Practice problems: a nanobody against cytidine deaminase

The target is cytidine deaminase from Actinomycetota.

Target sequence: MNEIDWNALRDNAHGAMRHAYAPYSNFPVGAAALVDDNRIVTGCNVENVSYGLGLCAECGLVSNLHSTGGGRLVAFSCCDSRREILMPCGRCRQLLYEFGGADLLVDTATGPRRLAELLPDAFGPDNLDEGRVNNHA
Starting nanobody, the binder (both chains are numbered sequentially, not by an antibody scheme): QVQLQESGGGLVQAGGSLRLSCAASGSIGKNYLMTWYRQAPGKQREWVATMTSDGYLSYASSVEGRFTLSRDNAKNTVYLQMNSLKPEDTAVYYCNLGEGLRSYWGQGTQVTVSS

Every structure and outcome below was computed by a model; none was measured in an experiment.

1. Problem: Step 1 combines two CDR1 mutations, Y to F at position 32 and L to F at position 33. Y32 only grazes the target's D103, while L33 packs against the target's D103, L105 and R114. Can two phenylalanines take over? Solution: The pair is predicted to diminish binding sharply, so the starting design remains the reference. The model finds no reliable placement, so no new contacts can be read. The larger ring at 33 may fit poorly, but the two mutations are not separated.

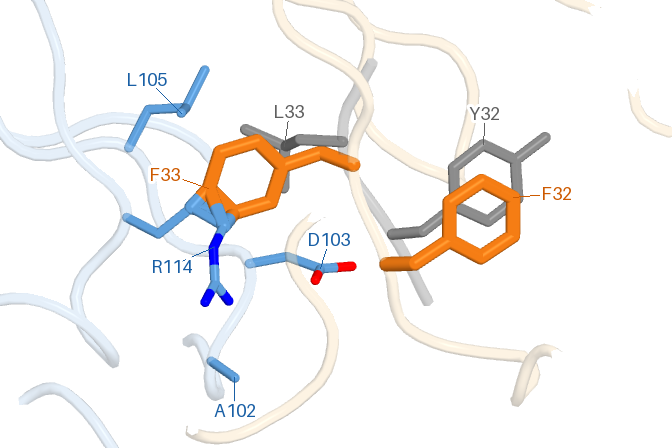
Y32F and L33F in close-up, with the old side chains gray, the new ones orange and target residues A102, D103, L105 and R114 blue. The close-ups each come from a single predicted structure, whose polar contacts are dashed; the discussion ignores those that don't recur across predictions.

2. Problem: Step 2 makes the mutation G to D at position 55, in CDR2. G55 shares a backbone-to-backbone hydrogen bond with the target's N2. What does a charged side chain do here? Solution: Predicted affinity hardly moves, and the reference stays. D55 merely brushes N2 and the backbone bond is gone, which suggests that this bond contributes little by itself.

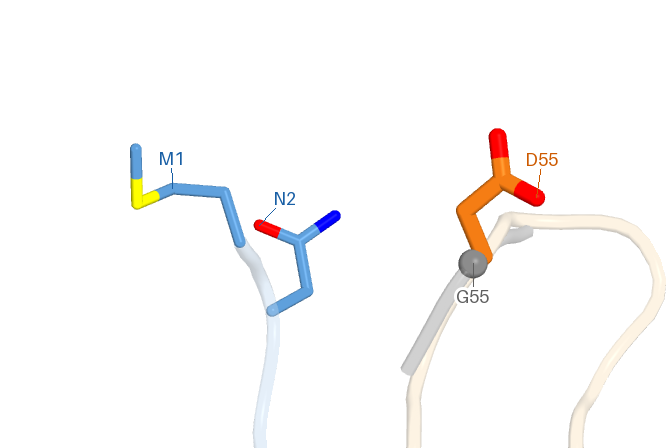
G55D in close-up, with target residues M1 and N2.

3. Problem: Step 3 changes Y to N at position 56, in CDR2. Y56 packs on the target's N2, I4, L34 and V74, and its side chain hydrogen-bonds to the backbone of D36 and to N38. Is a small polar residue enough? Solution: Predicted binding is far weaker, and the reference is kept. The variant has no trustworthy pose. Asparagine is polar but lacks the aromatic ring, a likely reason for the loss.

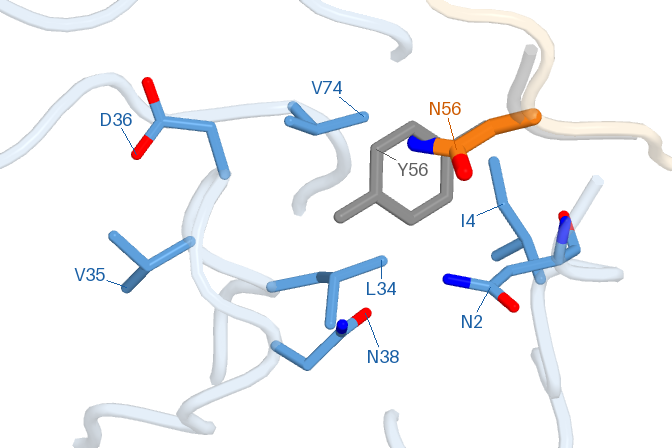
Y56N laid onto the earlier design's pose, with target residues N2, I4, L34, V35, D36, N38 and V74.

4. Problem: Step 4 tries L to M at position 33, where L33 packs on the target's D103, L105 and R114. Does a longer, more flexible hydrophobic chain matter? Solution: The modelled interaction is essentially unchanged, so the reference stands. M33 packs on the same three residues, although Y56 loses its hydrogen bond to the target's N38. Similar hydrophobic character probably explains the even result.

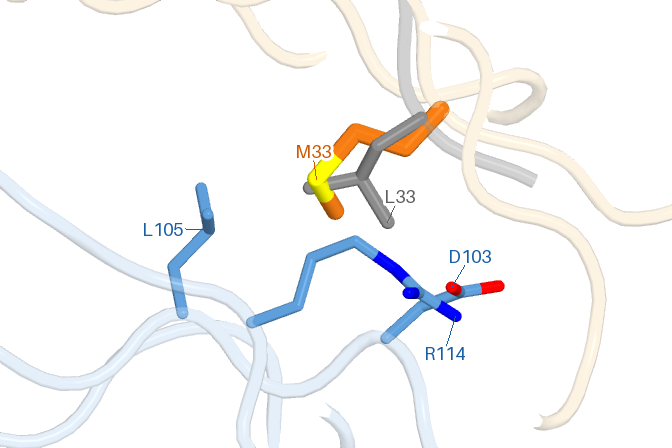
L33M in close-up, the old binder laid onto the new pose, with target residues D103, L105 and R114.

5. Problem: Step 5 joins Y to F at position 56 with G to R at position 98, in CDR3. Y56 has the packing and hydrogen bonds described in step 3; G98 lightly touches the target's D103 and R114. What follows? Solution: Together they are predicted to impair binding severely, and neither is kept. No dependable pose emerges. Phenylalanine keeps the ring but loses the hydroxyl, which may matter, yet arginine at 98 could equally be to blame.

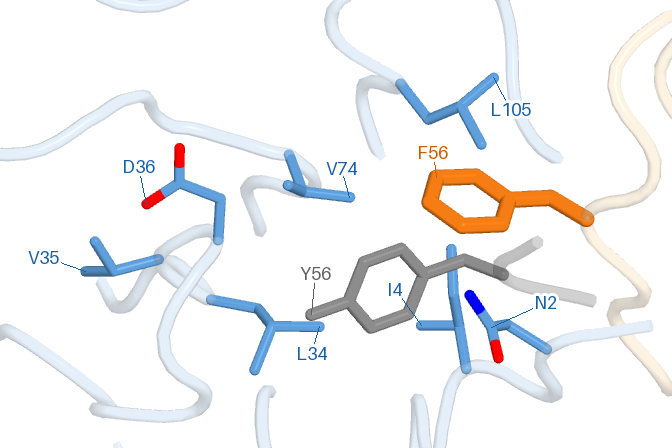
Y56F in close-up, with target residues N2, I4, L34, V35, D36, V74 and L105.

6. Problem: Step 6 pairs N to S at position 31, in CDR1, with E to Q at position 99, in CDR3. N31 just reaches the target's D103; E99 lightly touches D103 and R114. How does the pair fare? Solution: Predicted binding is stronger, and both mutations enter the reference. S31 hydrogen-bonds to D103, while Q99 only skims R114. L101 now packs on the target's Y97, and Y56 loses its bond to N38. Removing a negative charge near D103 may help, but the two contributions cannot be divided.

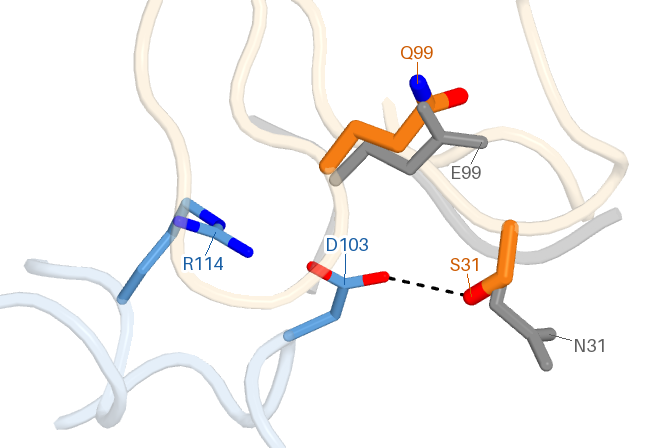
N31S and E99Q in close-up, with target residues D103 and R114.

7. Problem: Step 7 makes the mutation G to S at position 29, in CDR1. G29 has no steady contact with the target. Can such a position matter? Solution: Predicted affinity increases greatly, and S29 joins the reference. S29 itself still has no steady contact. T52 gains packing on the target's L105, but S31 loses its bond to D103, G55 its backbone bond to N2, and R71 its packing on M1. These contacts do not explain the gain.

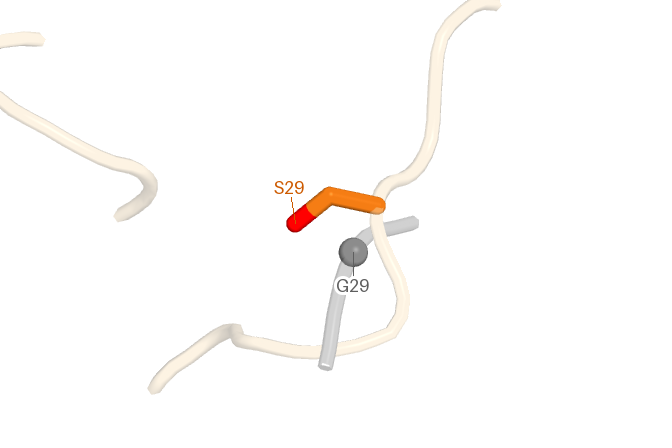
G29S in close-up, where no target residue is close enough to be drawn.

8. Problem: Step 8 changes two CDR3 neighbors, L to I at position 101 and R to Y at position 102. L101 packs on the target's Y97, and the backbone of R102 hydrogen-bonds to the target's R114. Are these swaps tolerated? Solution: The modelled interaction gets much weaker, and the reference is unchanged. I101 has no steady contact and Y102 scarcely meets R114. T52 also leaves L105, though S31 and the backbones of Y32 and G55 gain hydrogen bonds to D103, D103 and N2. This mixed picture gives no clear cause, nor does it separate the mutations.

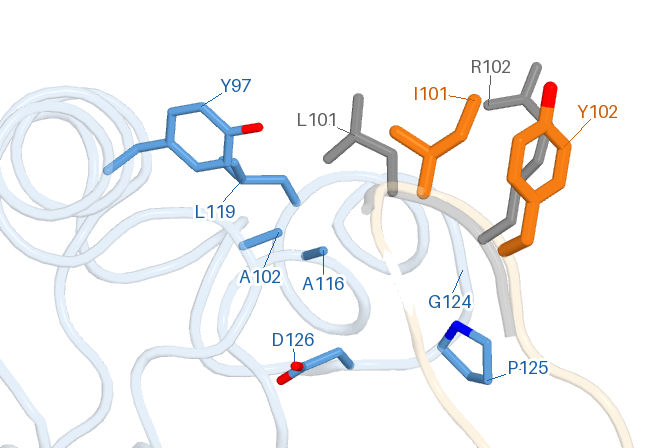
L101I and R102Y in close-up, with target residues Y97, A102, A116, L119, G124, P125 and D126.

9. Problem: Step 9 couples L to V at position 33 with D to G at position 54, in CDR2. L33 packs on the target's D103, L105 and R114; D54 forms a salt bridge with the target's R72. What does the exchange do? Solution: The pair is predicted to boost binding, and both mutations are carried forward. V33 keeps all three contacts, whereas G54 has none. S31 and the backbone of Y32 now hydrogen-bond to D103, and the G55 backbone bond to N2 returns. The salt bridge seems dispensable in this combination.

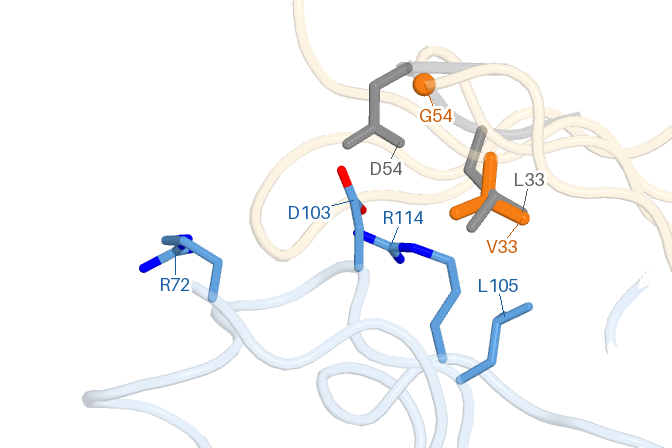
L33V and D54G in close-up, with target residues R72, D103, L105 and R114.

10. Problem: Step 10 combines V to F at position 33 with Y to R at position 56. V33 packs on the target's D103, L105 and R114; Y56 packs on N2, I4, L34 and V74 and bonds to the backbone of D36. Can arginine stand in for tyrosine? Solution: Predicted binding is far weaker, so the reference holds. The pose shifts. F33 keeps its contacts, and R56 still packs on I4, L34 and V74 and bonds to D36's backbone and to N38, but not on N2. Losing the aromatic ring may hurt, though F33 could share the blame.

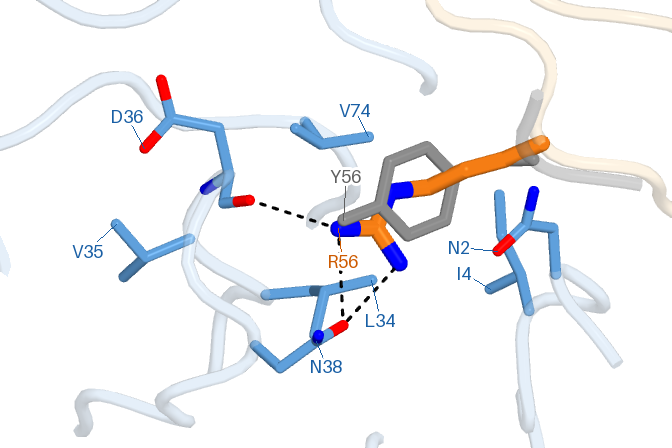
Y56R in close-up, with target residues N2, I4, L34, V35, D36, N38 and V74.

11. Problem: Step 11 tests L to Y at position 57, in CDR2. L57 packs on the target's M1 and makes backbone-to-backbone hydrogen bonds with N2 and I4. Does a bigger aromatic side chain add anything? Solution: Predicted affinity stays about level, and the reference is retained. Y57 keeps those bonds and packs on M1, N2 and E3. Meanwhile Y59 leaves E3 and R71 leaves M1, so the larger surface may simply replace neighboring contacts.

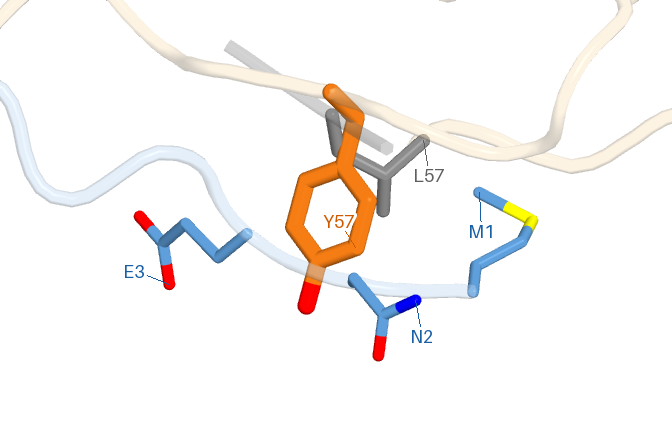
L57Y in close-up, with target residues M1, N2 and E3.

12. Problem: Step 12 changes Y to T at position 56, where Y56 packs on the target's N2, I4, L34 and V74 and bonds to D36's backbone. Will a short side chain with a hydroxyl do? Solution: This mutation is predicted to diminish binding drastically; the reference survives. T56 packs only on I4. V33 also leaves L105, M51 leaves M1, and G55 loses its bond to N2. Threonine is probably too small to fill tyrosine's place.

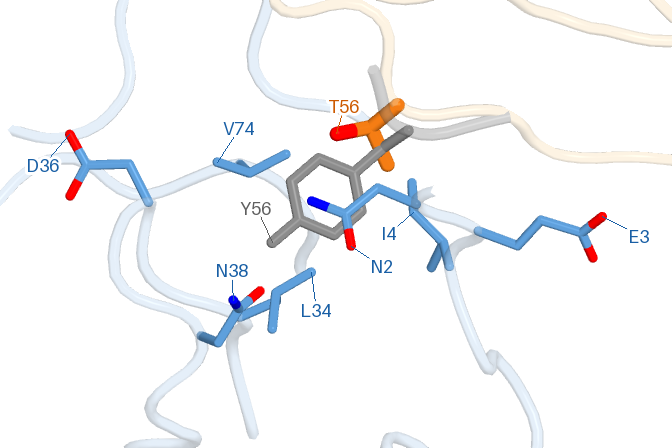
Y56T in close-up, with target residues N2, E3, I4, L34, D36, N38 and V74.

13. Problem: Step 13 brings G to Y at position 98 and S to K at position 103, both in CDR3. G98 lightly touches the target's D103 and R114; S103 has no steady contact. Is there room for larger side chains? Solution: The modelled interaction weakens markedly, and the reference stays put. No pose is reliable enough to show contacts. Bulk at 98 may be unwelcome, but K103 remains a possible culprit.

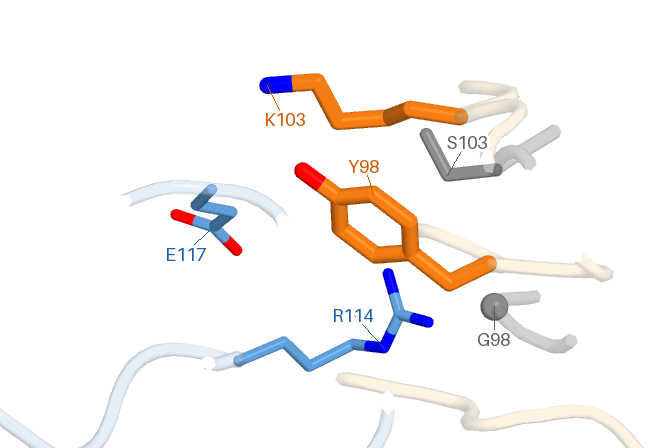
G98Y and S103K in close-up, with target residues R114 and E117.

14. Problem: Step 14 makes the mutation Y to N at position 32, where the backbone of Y32 hydrogen-bonds to the target's D103. Is the aromatic side chain needed? Solution: Predicted binding is nearly the same, so the reference is not replaced. N32 keeps the bond, though V33 no longer packs on L105. Because the bond comes from the backbone, it can plausibly survive a change of side chain.

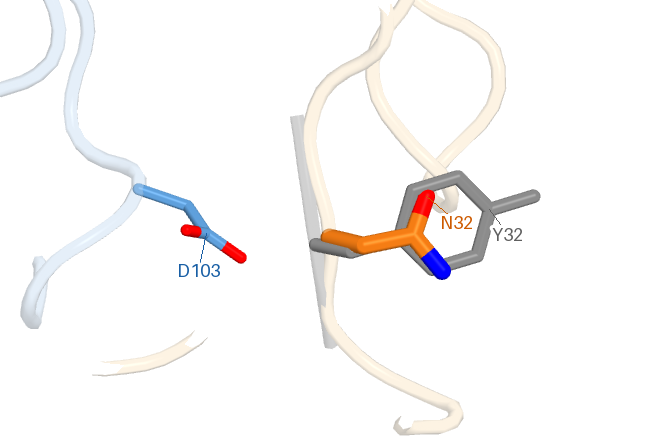
Y32N in close-up, with target residue D103.

15. Problem: Step 15 unites S to F at position 58, in CDR2, with Q to T at position 99. S58 hydrogen-bonds to the target's W6; Q99 lightly touches D103 and R114. Does added hydrophobic surface pay? Solution: The pair is predicted to impair binding badly, and the reference is unchanged. F58 packs on I4, W6, A75 and L105, and T99 touches as before. Y56 regains its bond to N38, but Y32 loses its bond to D103, and V33 and T52 leave L105. The bulky ring may displace these neighbors, though T99 is not excluded.

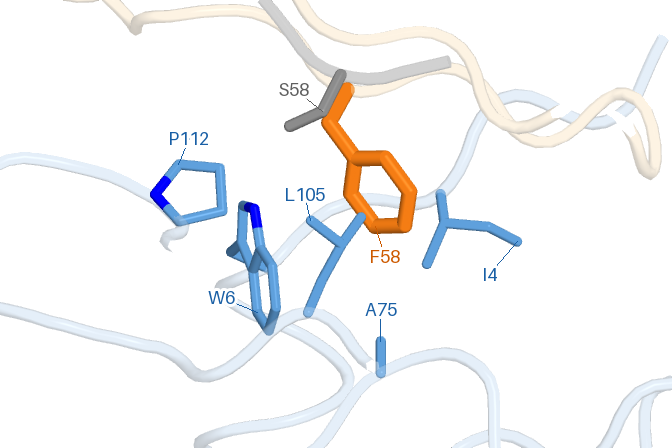
S58F in close-up, with target residues I4, W6, A75, L105 and P112.

The best design overall is the reference set in step 9, carrying G29S, N31S, L33V, D54G and E99Q. Its predicted binding is far stronger than the start's.

Final nanobody: QVQLQESGGGLVQAGGSLRLSCAASGSISKSYVMTWYRQAPGKQREWVATMTSGGYLSYASSVEGRFTLSRDNAKNTVYLQMNSLKPEDTAVYYCNLGQGLRSYWGQGTQVTVSS

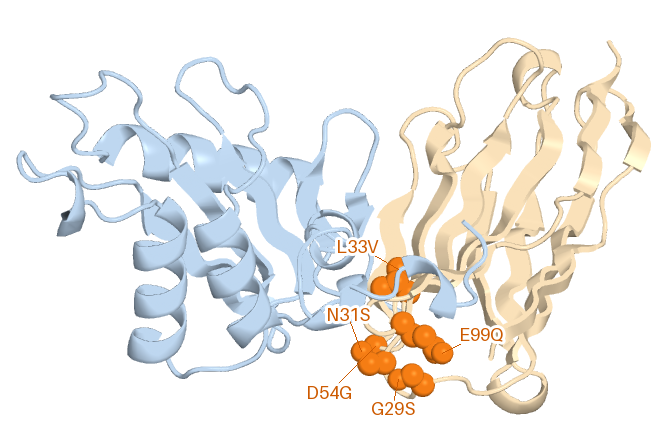
The whole final complex, with the target pale blue, the binder pale orange and the side chains that differ from the start shown as orange spheres.

What does this target want from a binder? The predictions most clearly favor tyrosine at 56, set among the target's N2, I4, L34, V74 and D36. Asparagine and threonine each fail there alone; phenylalanine and arginine fail in pairs. Position 33 suits a flexible or compact aliphatic side chain against D103, L105 and R114: methionine matches leucine, valine does well alongside D54G, and phenylalanine appears only in losing pairs. Serine at 31 can bond to D103, and serine at 29 is favored for reasons the contacts do not reveal. It seems prudent to keep serine at 58, glycine at 98, and L101 with R102, though every test of these came in a pair. Positions 32, 55 and 57 tolerate the changes tried. Above all, avoid giving up the tyrosine at 56, and be wary of adding bulk at 58 or 98 merely to gain contact.